How can a nanobody grip a surface where greasy side chains lie among charged ones? This site on a DUF1643 domain-containing protein from Cyanophyceae poses that problem: a helix and neighbouring strands present leucine, isoleucine and valine alongside arginine and aspartate.

Target: MPYKQRLYPWVLVRLLPKMQGVTVAQYRSRSDADGHLCILRRLMPNAQFVVMFNPGLPPEYQQNSR

Starting nanobody: EVQLVESGGGLVQPGRSLTLSCAASGFSVSTNVMTWYRQAPGKQRELVAFILGRLIEYADSVKGRFTISRDNAKNSIYLQMNSLRPEDTALYYCAAYLPKGSGSPDYVVYWGQGTQVTVSS

This is the structural model for those sequences.
Amino acid sequence: MPYKQRLYPWVLVRLLPKMQGVTVAQYRSRSDADGHLCILRRLMPNAQFVVMFNPGLPPEYQQNSR
Amino acid sequence: EVQLVESGGGLVQPGRSLTLSCAASGFSVSTNVMTWYRQAPGKQRELVAFILGRLIEYADSVKGRFTISRDNAKNSIYLQMNSLRPEDTALYYCAAYLPKGSGSPDYVVYWGQGTQVTVSS
Repeated sequence: MPYKQRLYPWVLVRLLPKMQGVTVAQYRSRSDADGHLCILRRLMPNAQFVVMFNPGLPPEYQQNSR
Repeated sequence: EVQLVESGGGLVQPGRSLTLSCAASGFSVSTNVMTWYRQAPGKQRELVAFILGRLIEYADSVKGRFTISRDNAKNSIYLQMNSLRPEDTALYYCAAYLPKGSGSPDYVVYWGQGTQVTVSS
């Protein structure tokens, strides 16, 4: 069991047309994910981003806010 | 202490290439939003490129000519600038957007001192 995926359950996703989503990063805390969400919305105001809870994502998407 | 130090600017001829570097300390480039901005005299500072995780984005004016990259071991980012034009002449800044953390969705922006790029025949 890849327990590290459960340690980074907060996921920042870019939404694309036709119900597609691309994982940008994962986080241990929601506040770090929300912080990056705010930043991305400022940098790309015409793109759609969301933060969601998904503890099963692969480790290669994981990020630390530090 | 958060610090960003840009280097690699200079005077080059149109059509040539140049690589900018930004060395970061006090935080990790691998897990934060890292950006390049530029400001030409008398103009507003504009976003050139940014990187966060797998997400890389460019301003339309540089897309296909510039490449942002990250070296986690050196805690640095780079801007490879190819096919340089006189309109690319500007002071180039590295900037980092760090979330405040501790339950806050806010962020802080840290700026380097800038490195001058001049493209002239």

All structures and outcomes here are computed by modelling the interface, and none is measured. Numbering runs sequentially along each chain, without an antibody scheme. Edits are always to the binder and are made on the reference, the best design so far, which is initially the starting nanobody.

## Design 1

Q: In the binder's CDR1 loop, Ser28 has no steady contact and Val33 rests on target Ile39. CDR3's Pro105 grazes the target helix. Is S28T/V33L/P105S expected to enhance or reduce affinity?

A: It is expected to reduce it greatly, and no reliable pose emerges. Leucine may crowd the helix, but the three edits cannot be separated.

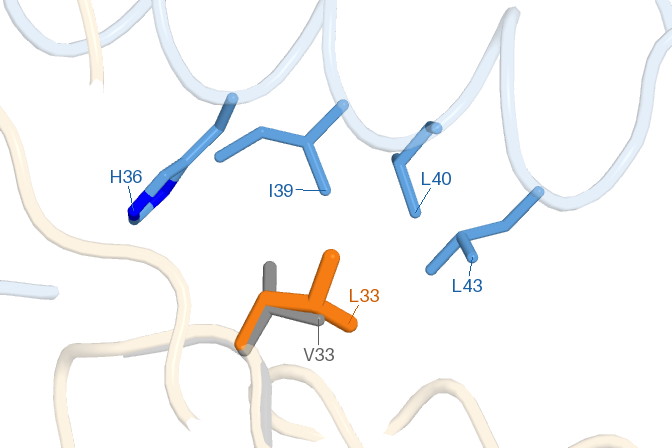
V33L, laid onto the reference pose near target His36, Ile39, Leu40 and Leu43, with the old side chain gray, the new one orange and target residues blue. Only one of the repeated predictions is pictured each time, with dashes for its possible hydrogen bonds; a bond that most other predictions lack is treated as absent in the text.

## Design 2

Q: CDR1's Asn32 only brushes target His36. If I introduce N32L, does predicted binding go down?

A: Yes, it drops. Leucine makes the same faint contact, so it may add a greasy group without burying it.

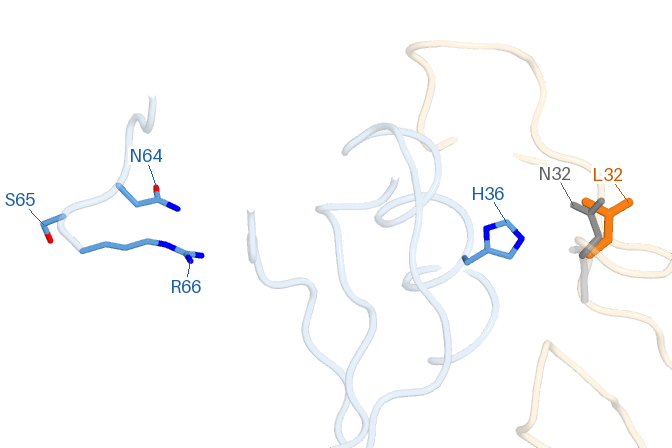
N32L with target His36, Asn64, Ser65 and Arg66.

## Design 3

Q: Binder Asn32 grazes target His36, and CDR2's Gly53 grazes target Val24. In what direction, if any, would N32H/G53A move predicted binding?

A: It stays about level, and the reference stands. Both contacts remain light, and a new hydrogen bond from binder Thr31's backbone to target His36 brings no evident net benefit.

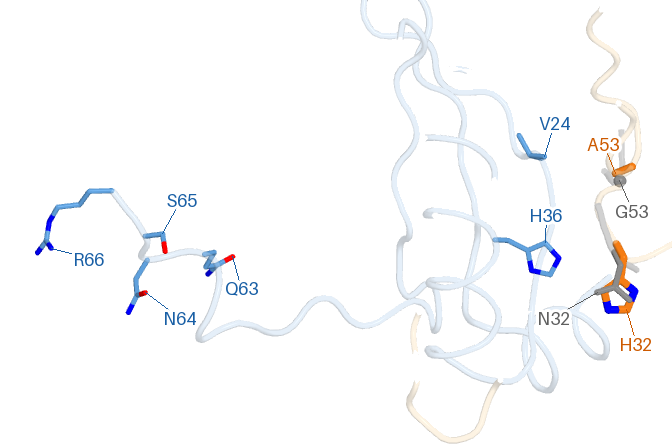
N32H/G53A with target residues including Val24 and His36.

## Design 4

Q: CDR3's Ser104 just reaches target Ser31. True or false: S104H is predicted to weaken binding.

A: False, predicted binding strengthens, and this becomes the reference. Histidine has no steady target partner, so the contacts do not explain the gain.

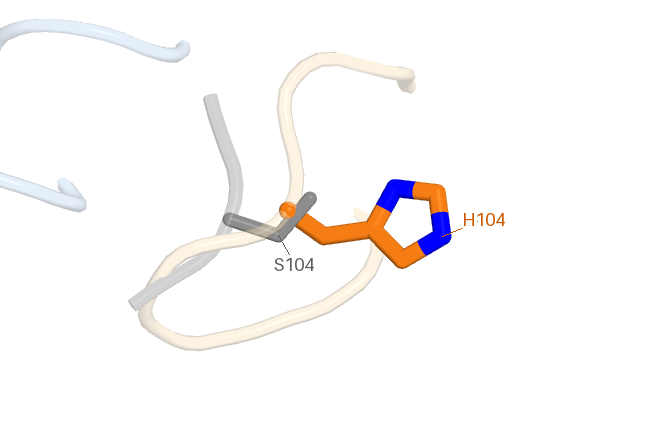
S104H, with no target residue near enough to draw.

## Design 5

Q: CDR3's Ser102 hydrogen-bonds to target Ser31. Is S102G expected to enhance or reduce affinity?

A: It is expected to reduce it. Glycine has no hydroxyl and merely brushes Ser31, so the loop probably gives up a bond with nothing here to compensate.

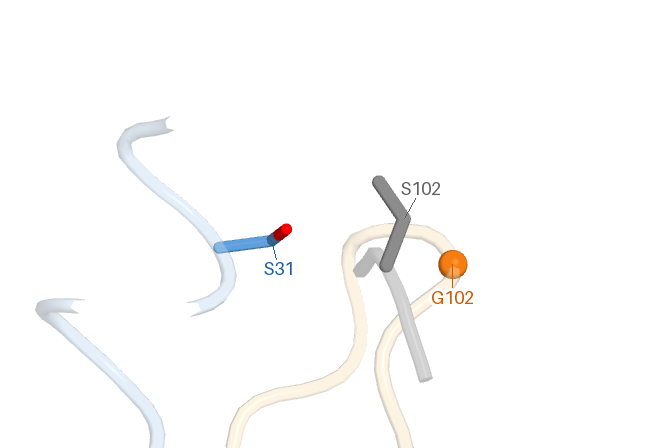
S102G with target Ser31.

## Design 6

Q: CDR2's Glu57 forms a salt bridge with target Arg14 and lies against Met44. In CDR3, Gly103 grazes target Ser31, while Tyr107 contacts target Ile39 and Arg42, hydrogen-bonding to the latter. If I introduce E57R/G103R/Y107W, does predicted binding go down?

A: Yes, steeply, and the complex cannot be modelled with confidence. Repulsion between binder Arg57 and target Arg14 is plausible, though either CDR3 edit could contribute.

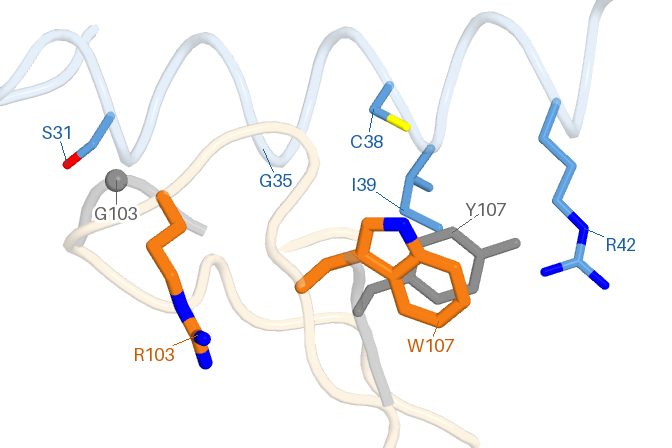
Y107W and G103R with target Ser31, Gly35, Cys38, Ile39 and Arg42.

## Design 7

Q: Binder Ser102 hydrogen-bonds to target Ser31, while Asp106, also in CDR3, has no steady partner. Which way, if any, would S102G/D106G move predicted binding?

A: Upward, and both edits join His104 in the reference. Gly102 loses steady contact, and Gly106 brushes target Gly35. Binder Asn32 and Val33 settle against target His36, and binder Leu52 against target Ala25. Binder Val33 and Tyr107 lose their packing with target Ile39 and Arg42 respectively, and binder Arg54 loses its backbone bond to target Val24. Since S102G alone is unfavorable, D106G likely supplies the gain, perhaps by letting the loop rearrange.

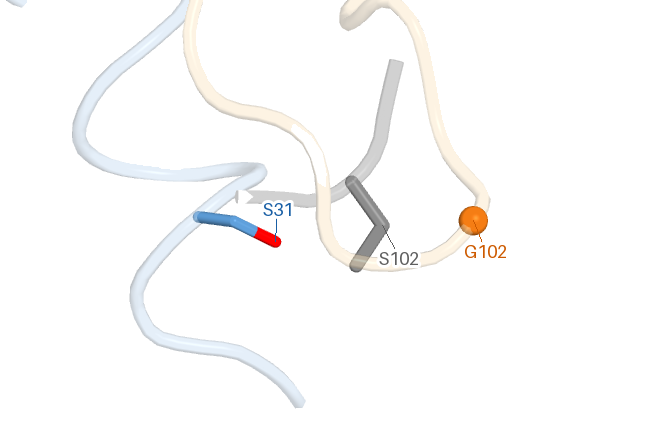
S102G with target Ser31.

## Design 8

Q: In CDR3, Pro99 lies against target Asp32 and His36, Gly102 has no steady contact, and His104 grazes target Ser31. True or false: P99L/G102P/H104S is predicted to weaken binding.

A: False, predicted binding strengthens, and all three edits enter the reference. Leu99 covers target Asp32, Gly35 and His36. Binder Val33 returns to target Ile39 and binder Arg54 regains its backbone bond, while design 7's added packing on target His36 and Ala25 disappears. Leucine may fit the helix better, although this comparison alone cannot assign credit.

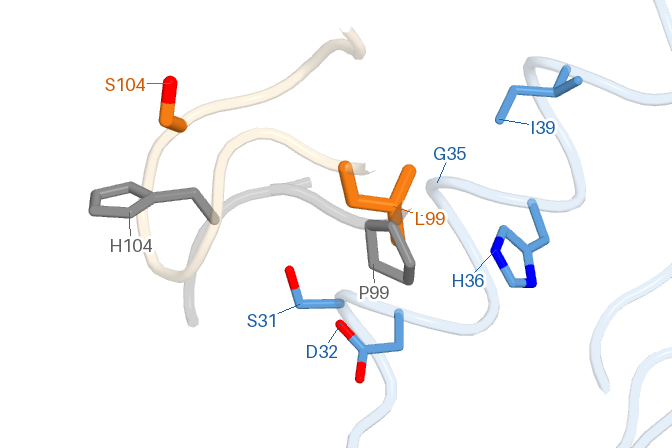
P99L and H104S with target Ser31, Asp32, Gly35, His36 and Ile39.

## Design 9

Q: CDR2's Arg54 bonds backbone to backbone with target Val24, and CDR3's Tyr97 leans on target Ile39. Is R54W/Y97F expected to enhance or reduce affinity?

A: It is expected to do neither, so the reference stands. Trp54 keeps the bond and packs against target Thr23, Val24, Ala25 and Gln62. Phe97 touches target Ile39 and Leu43. Extra contact need not pay, and the tyrosine hydroxyl appears dispensable in this pairing.

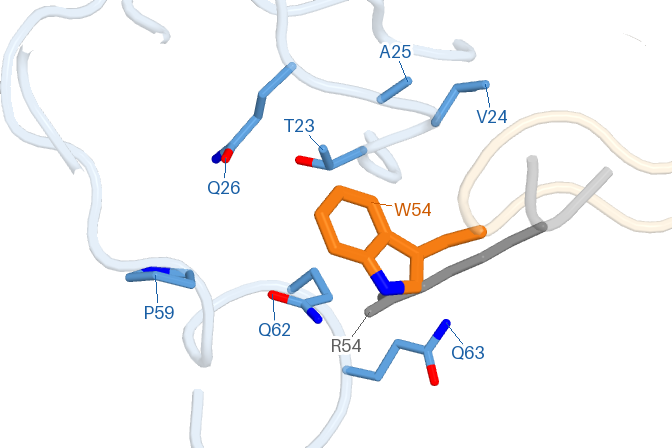
R54W with target residues including Thr23, Val24, Ala25 and Gln62.

## Design 10

Q: Binder Gly53 skims target Val24 and Ala25, while binder Gly106 now has no steady partner. If I introduce G53A/G106E, does predicted binding go down?

A: No, it holds roughly steady, and neither edit is kept. Contacts at both positions are unchanged. Binder Leu47 and Pro105 gain packing with target Leu43 and Asp34 respectively, and binder Gly103's backbone bonds to target Ser31. Loss of binder Arg54's backbone bond may offset these gains.

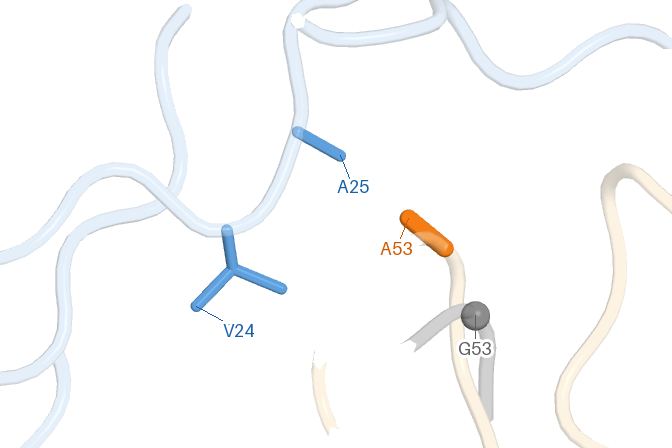
G53A with target Val24 and Ala25.

## Design 11

Q: Binder Glu57 engages target Arg14 and Met44. Binder Tyr97 and Tyr107 both touch target Ile39, and Tyr107 also hydrogen-bonds to target Arg42. In what direction, if any, would E57I/Y97M/Y107W move predicted binding?

A: Sharply downward. All three still pack: Ile57 with target Met44, Met97 with target Ile39 and Leu43, and Trp107 with target Cys38, Ile39 and Arg42. The salt bridge and hydrogen bond are gone, however, suggesting that greasy contact cannot replace polar partners for the arginines. No single edit can be blamed.

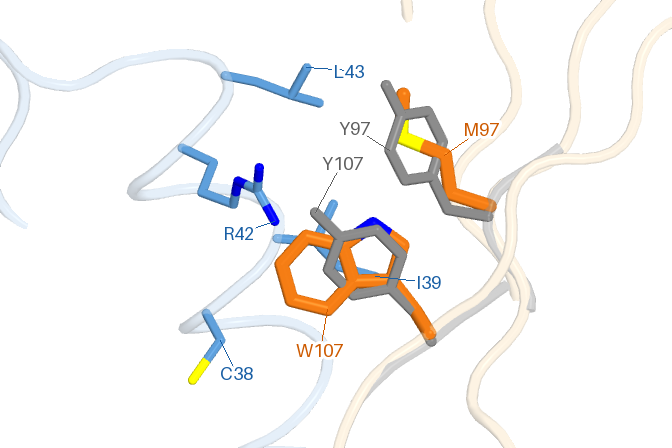
Y107W and Y97M with target Cys38, Ile39, Arg42 and Leu43.

## Design 12

Q: Binder Leu99 covers target Asp32, Gly35 and His36. True or false: L99S is predicted to weaken binding.

A: True, predicted binding becomes far weaker. Serine hydrogen-bonds to target Asp32 but loses the packing. A glycine leaves an open patch on a helix, and covering it with leucine is probably worth more than a bond that must compete with water.

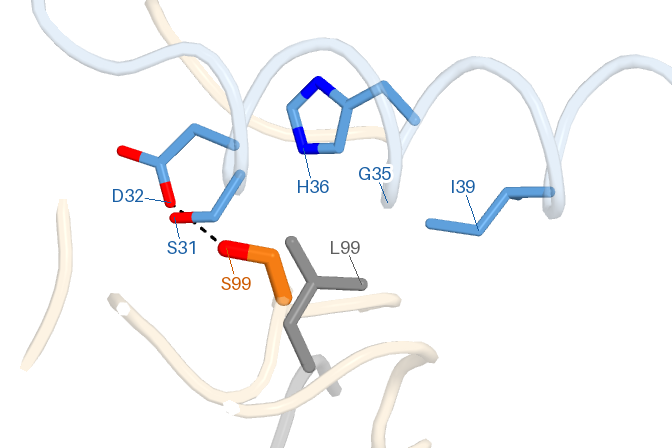
L99S with target Ser31, Asp32, Gly35, His36 and Ile39.

## Design 13

Q: Binder Val33 meets target Ile39, and binder Glu57 meets target Arg14 and Met44. Is V33H/E57M expected to enhance or reduce affinity?

A: A large reduction is expected, with no dependable pose to inspect. Methionine cannot form a salt bridge, and histidine is bulkier and more polar than valine. Either change could be responsible.

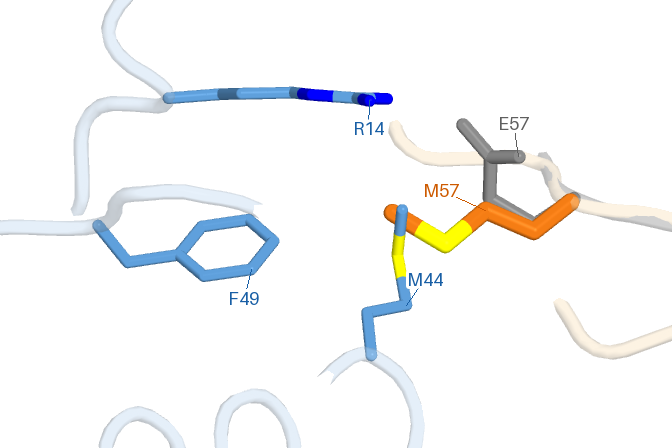
E57M, laid onto the reference pose near target Arg14, Met44 and Phe49.

## Design 14

Q: Binder Leu99 spans Asp32, Gly35 and His36 on the target helix. If I introduce L99P, does predicted binding go down?

A: Yes, it drops a long way. Proline keeps target Gly35 and His36 but loses Asp32, while binder Tyr107 picks up target Cys38. This reversal isolates one edit from design 8 and supports Leu99 as a major contributor, probably through its longer nonpolar reach.

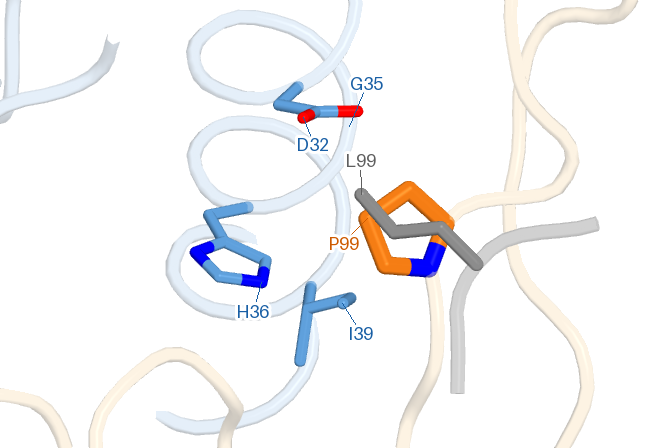
L99P with target Asp32, Gly35, His36 and Ile39.

## Design 15

Q: Binder Asn32 makes only glancing contact with target His36. Which way, if any, would N32I move predicted binding?

A: Downward. Isoleucine's contact is just as faint, so the contacts give no clear cause. Together with the leucine and histidine variants, this suggests a preference for polar side chains here.

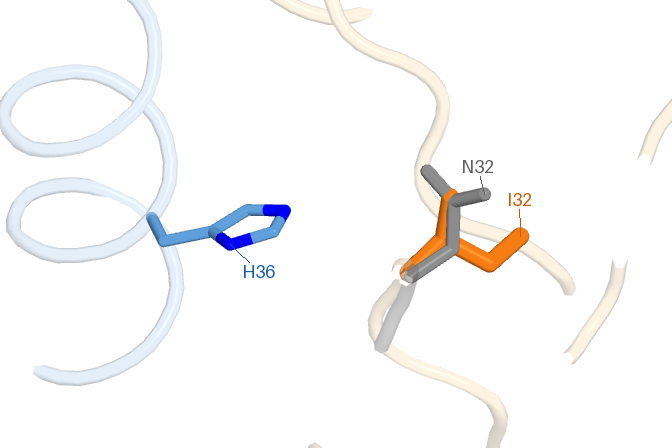
N32I with target His36.

## Design 16

Q: CDR2's Leu55 nestles among target Val24, Leu40 and Phe49. True or false: L55Q is predicted to weaken binding.

A: True, predicted binding weakens. Glutamine retains only Val24, and its amide is probably a poor match for this hydrophobic patch between helix and strands.

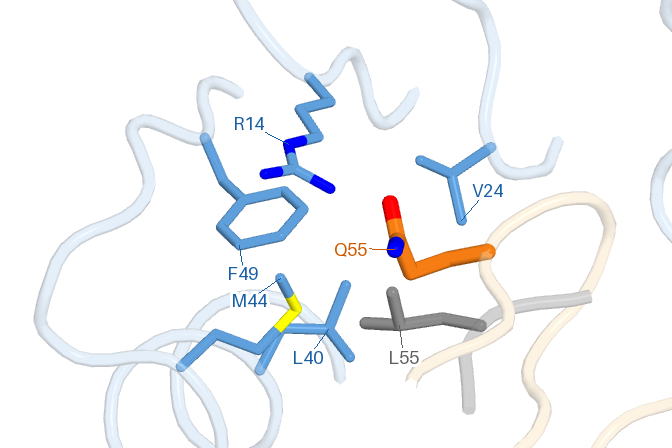
L55Q with target Arg14, Val24, Leu40, Met44 and Phe49.

## Design 17

Q: Binder Val33 rests on target Ile39, while binder Glu57 pairs with target Arg14 and touches Met44. Is V33S/E57F expected to enhance or reduce affinity?

A: It is expected to reduce it severely, and the binder's placement becomes uncertain. Serine offers less nonpolar surface and phenylalanine has no charge, so both could hurt, in unknown shares.

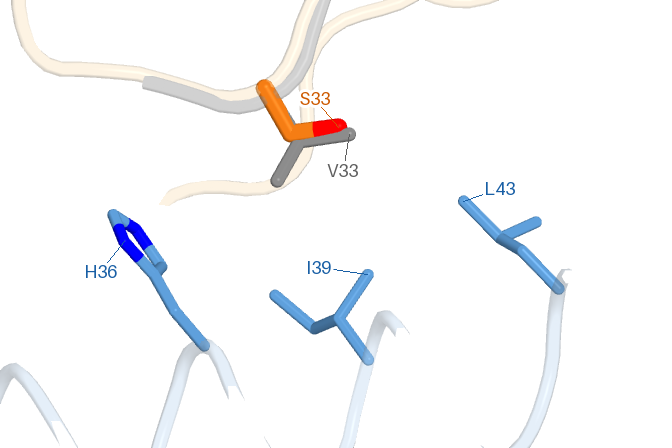
V33S, laid onto the reference pose near target His36, Ile39 and Leu43.

## Design 18

Q: CDR1's Thr31 brushes target His36, binder Gly53 skims target Val24 and Ala25, and binder Leu55 contacts target Val24, Leu40 and Phe49. If I introduce T31L/G53S/L55V, does predicted binding go down?

A: Yes, it drops. Leu31 still only brushes target His36. Ser53 hydrogen-bonds to target Val24's backbone, but binder Arg54 loses its bond there. The shorter Val55 misses target Leu40 and Phe49, a plausible cause that echoes design 16 but is not isolated.

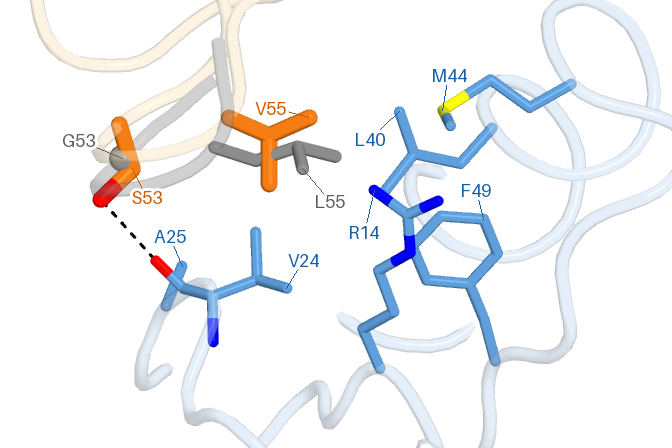
L55V and G53S with target residues including Val24, Ala25, Leu40 and Phe49.

## What the predictions favor

Design 8 is the best overall, with far stronger predicted binding than the start. It carries P99L/S102P/D106G, and position 104 is back to serine.

Final nanobody: EVQLVESGGGLVQPGRSLTLSCAASGFSVSTNVMTWYRQAPGKQRELVAFILGRLIEYADSVKGRFTISRDNAKNSIYLQMNSLRPEDTALYYCAAYLLKGPGSPGYVVYWGQGTQVTVSS

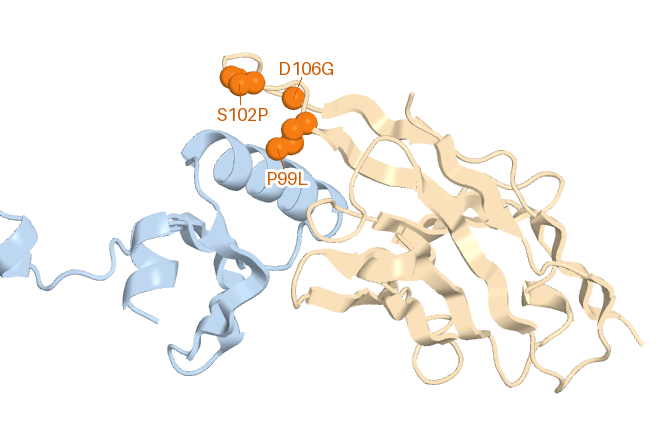
The whole final complex, with the target pale blue, the binder pale orange and side chains that differ from the start as orange spheres.

The predictions favor a hydrophobic core with polar partners for the target's arginines. Single edits give the clearest support to two binder leucines: Leu99 over target Asp32, Gly35 and His36, and Leu55 against target Val24, Leu40 and Phe49. Binder Val33 and Tyr97 cover target Ile39. Binder Phe50 and Leu52 pack around target Leu40, although neither is tested by an edit.

The favored designs keep binder Glu57 opposite target Arg14 and binder Tyr107 bonded to target Arg42. Evidence for these, as for Val33, comes only from combined edits. Binder position 54 bonds through its backbone and seems tolerant. Glycine at 106 appears helpful in one setting but is not essential.

Avoid serine or proline at binder position 99, polar or shorter side chains at 55, and leucine or isoleucine at 32. Be wary of replacing Val33 or trading the arginines' polar partners for more greasy contact.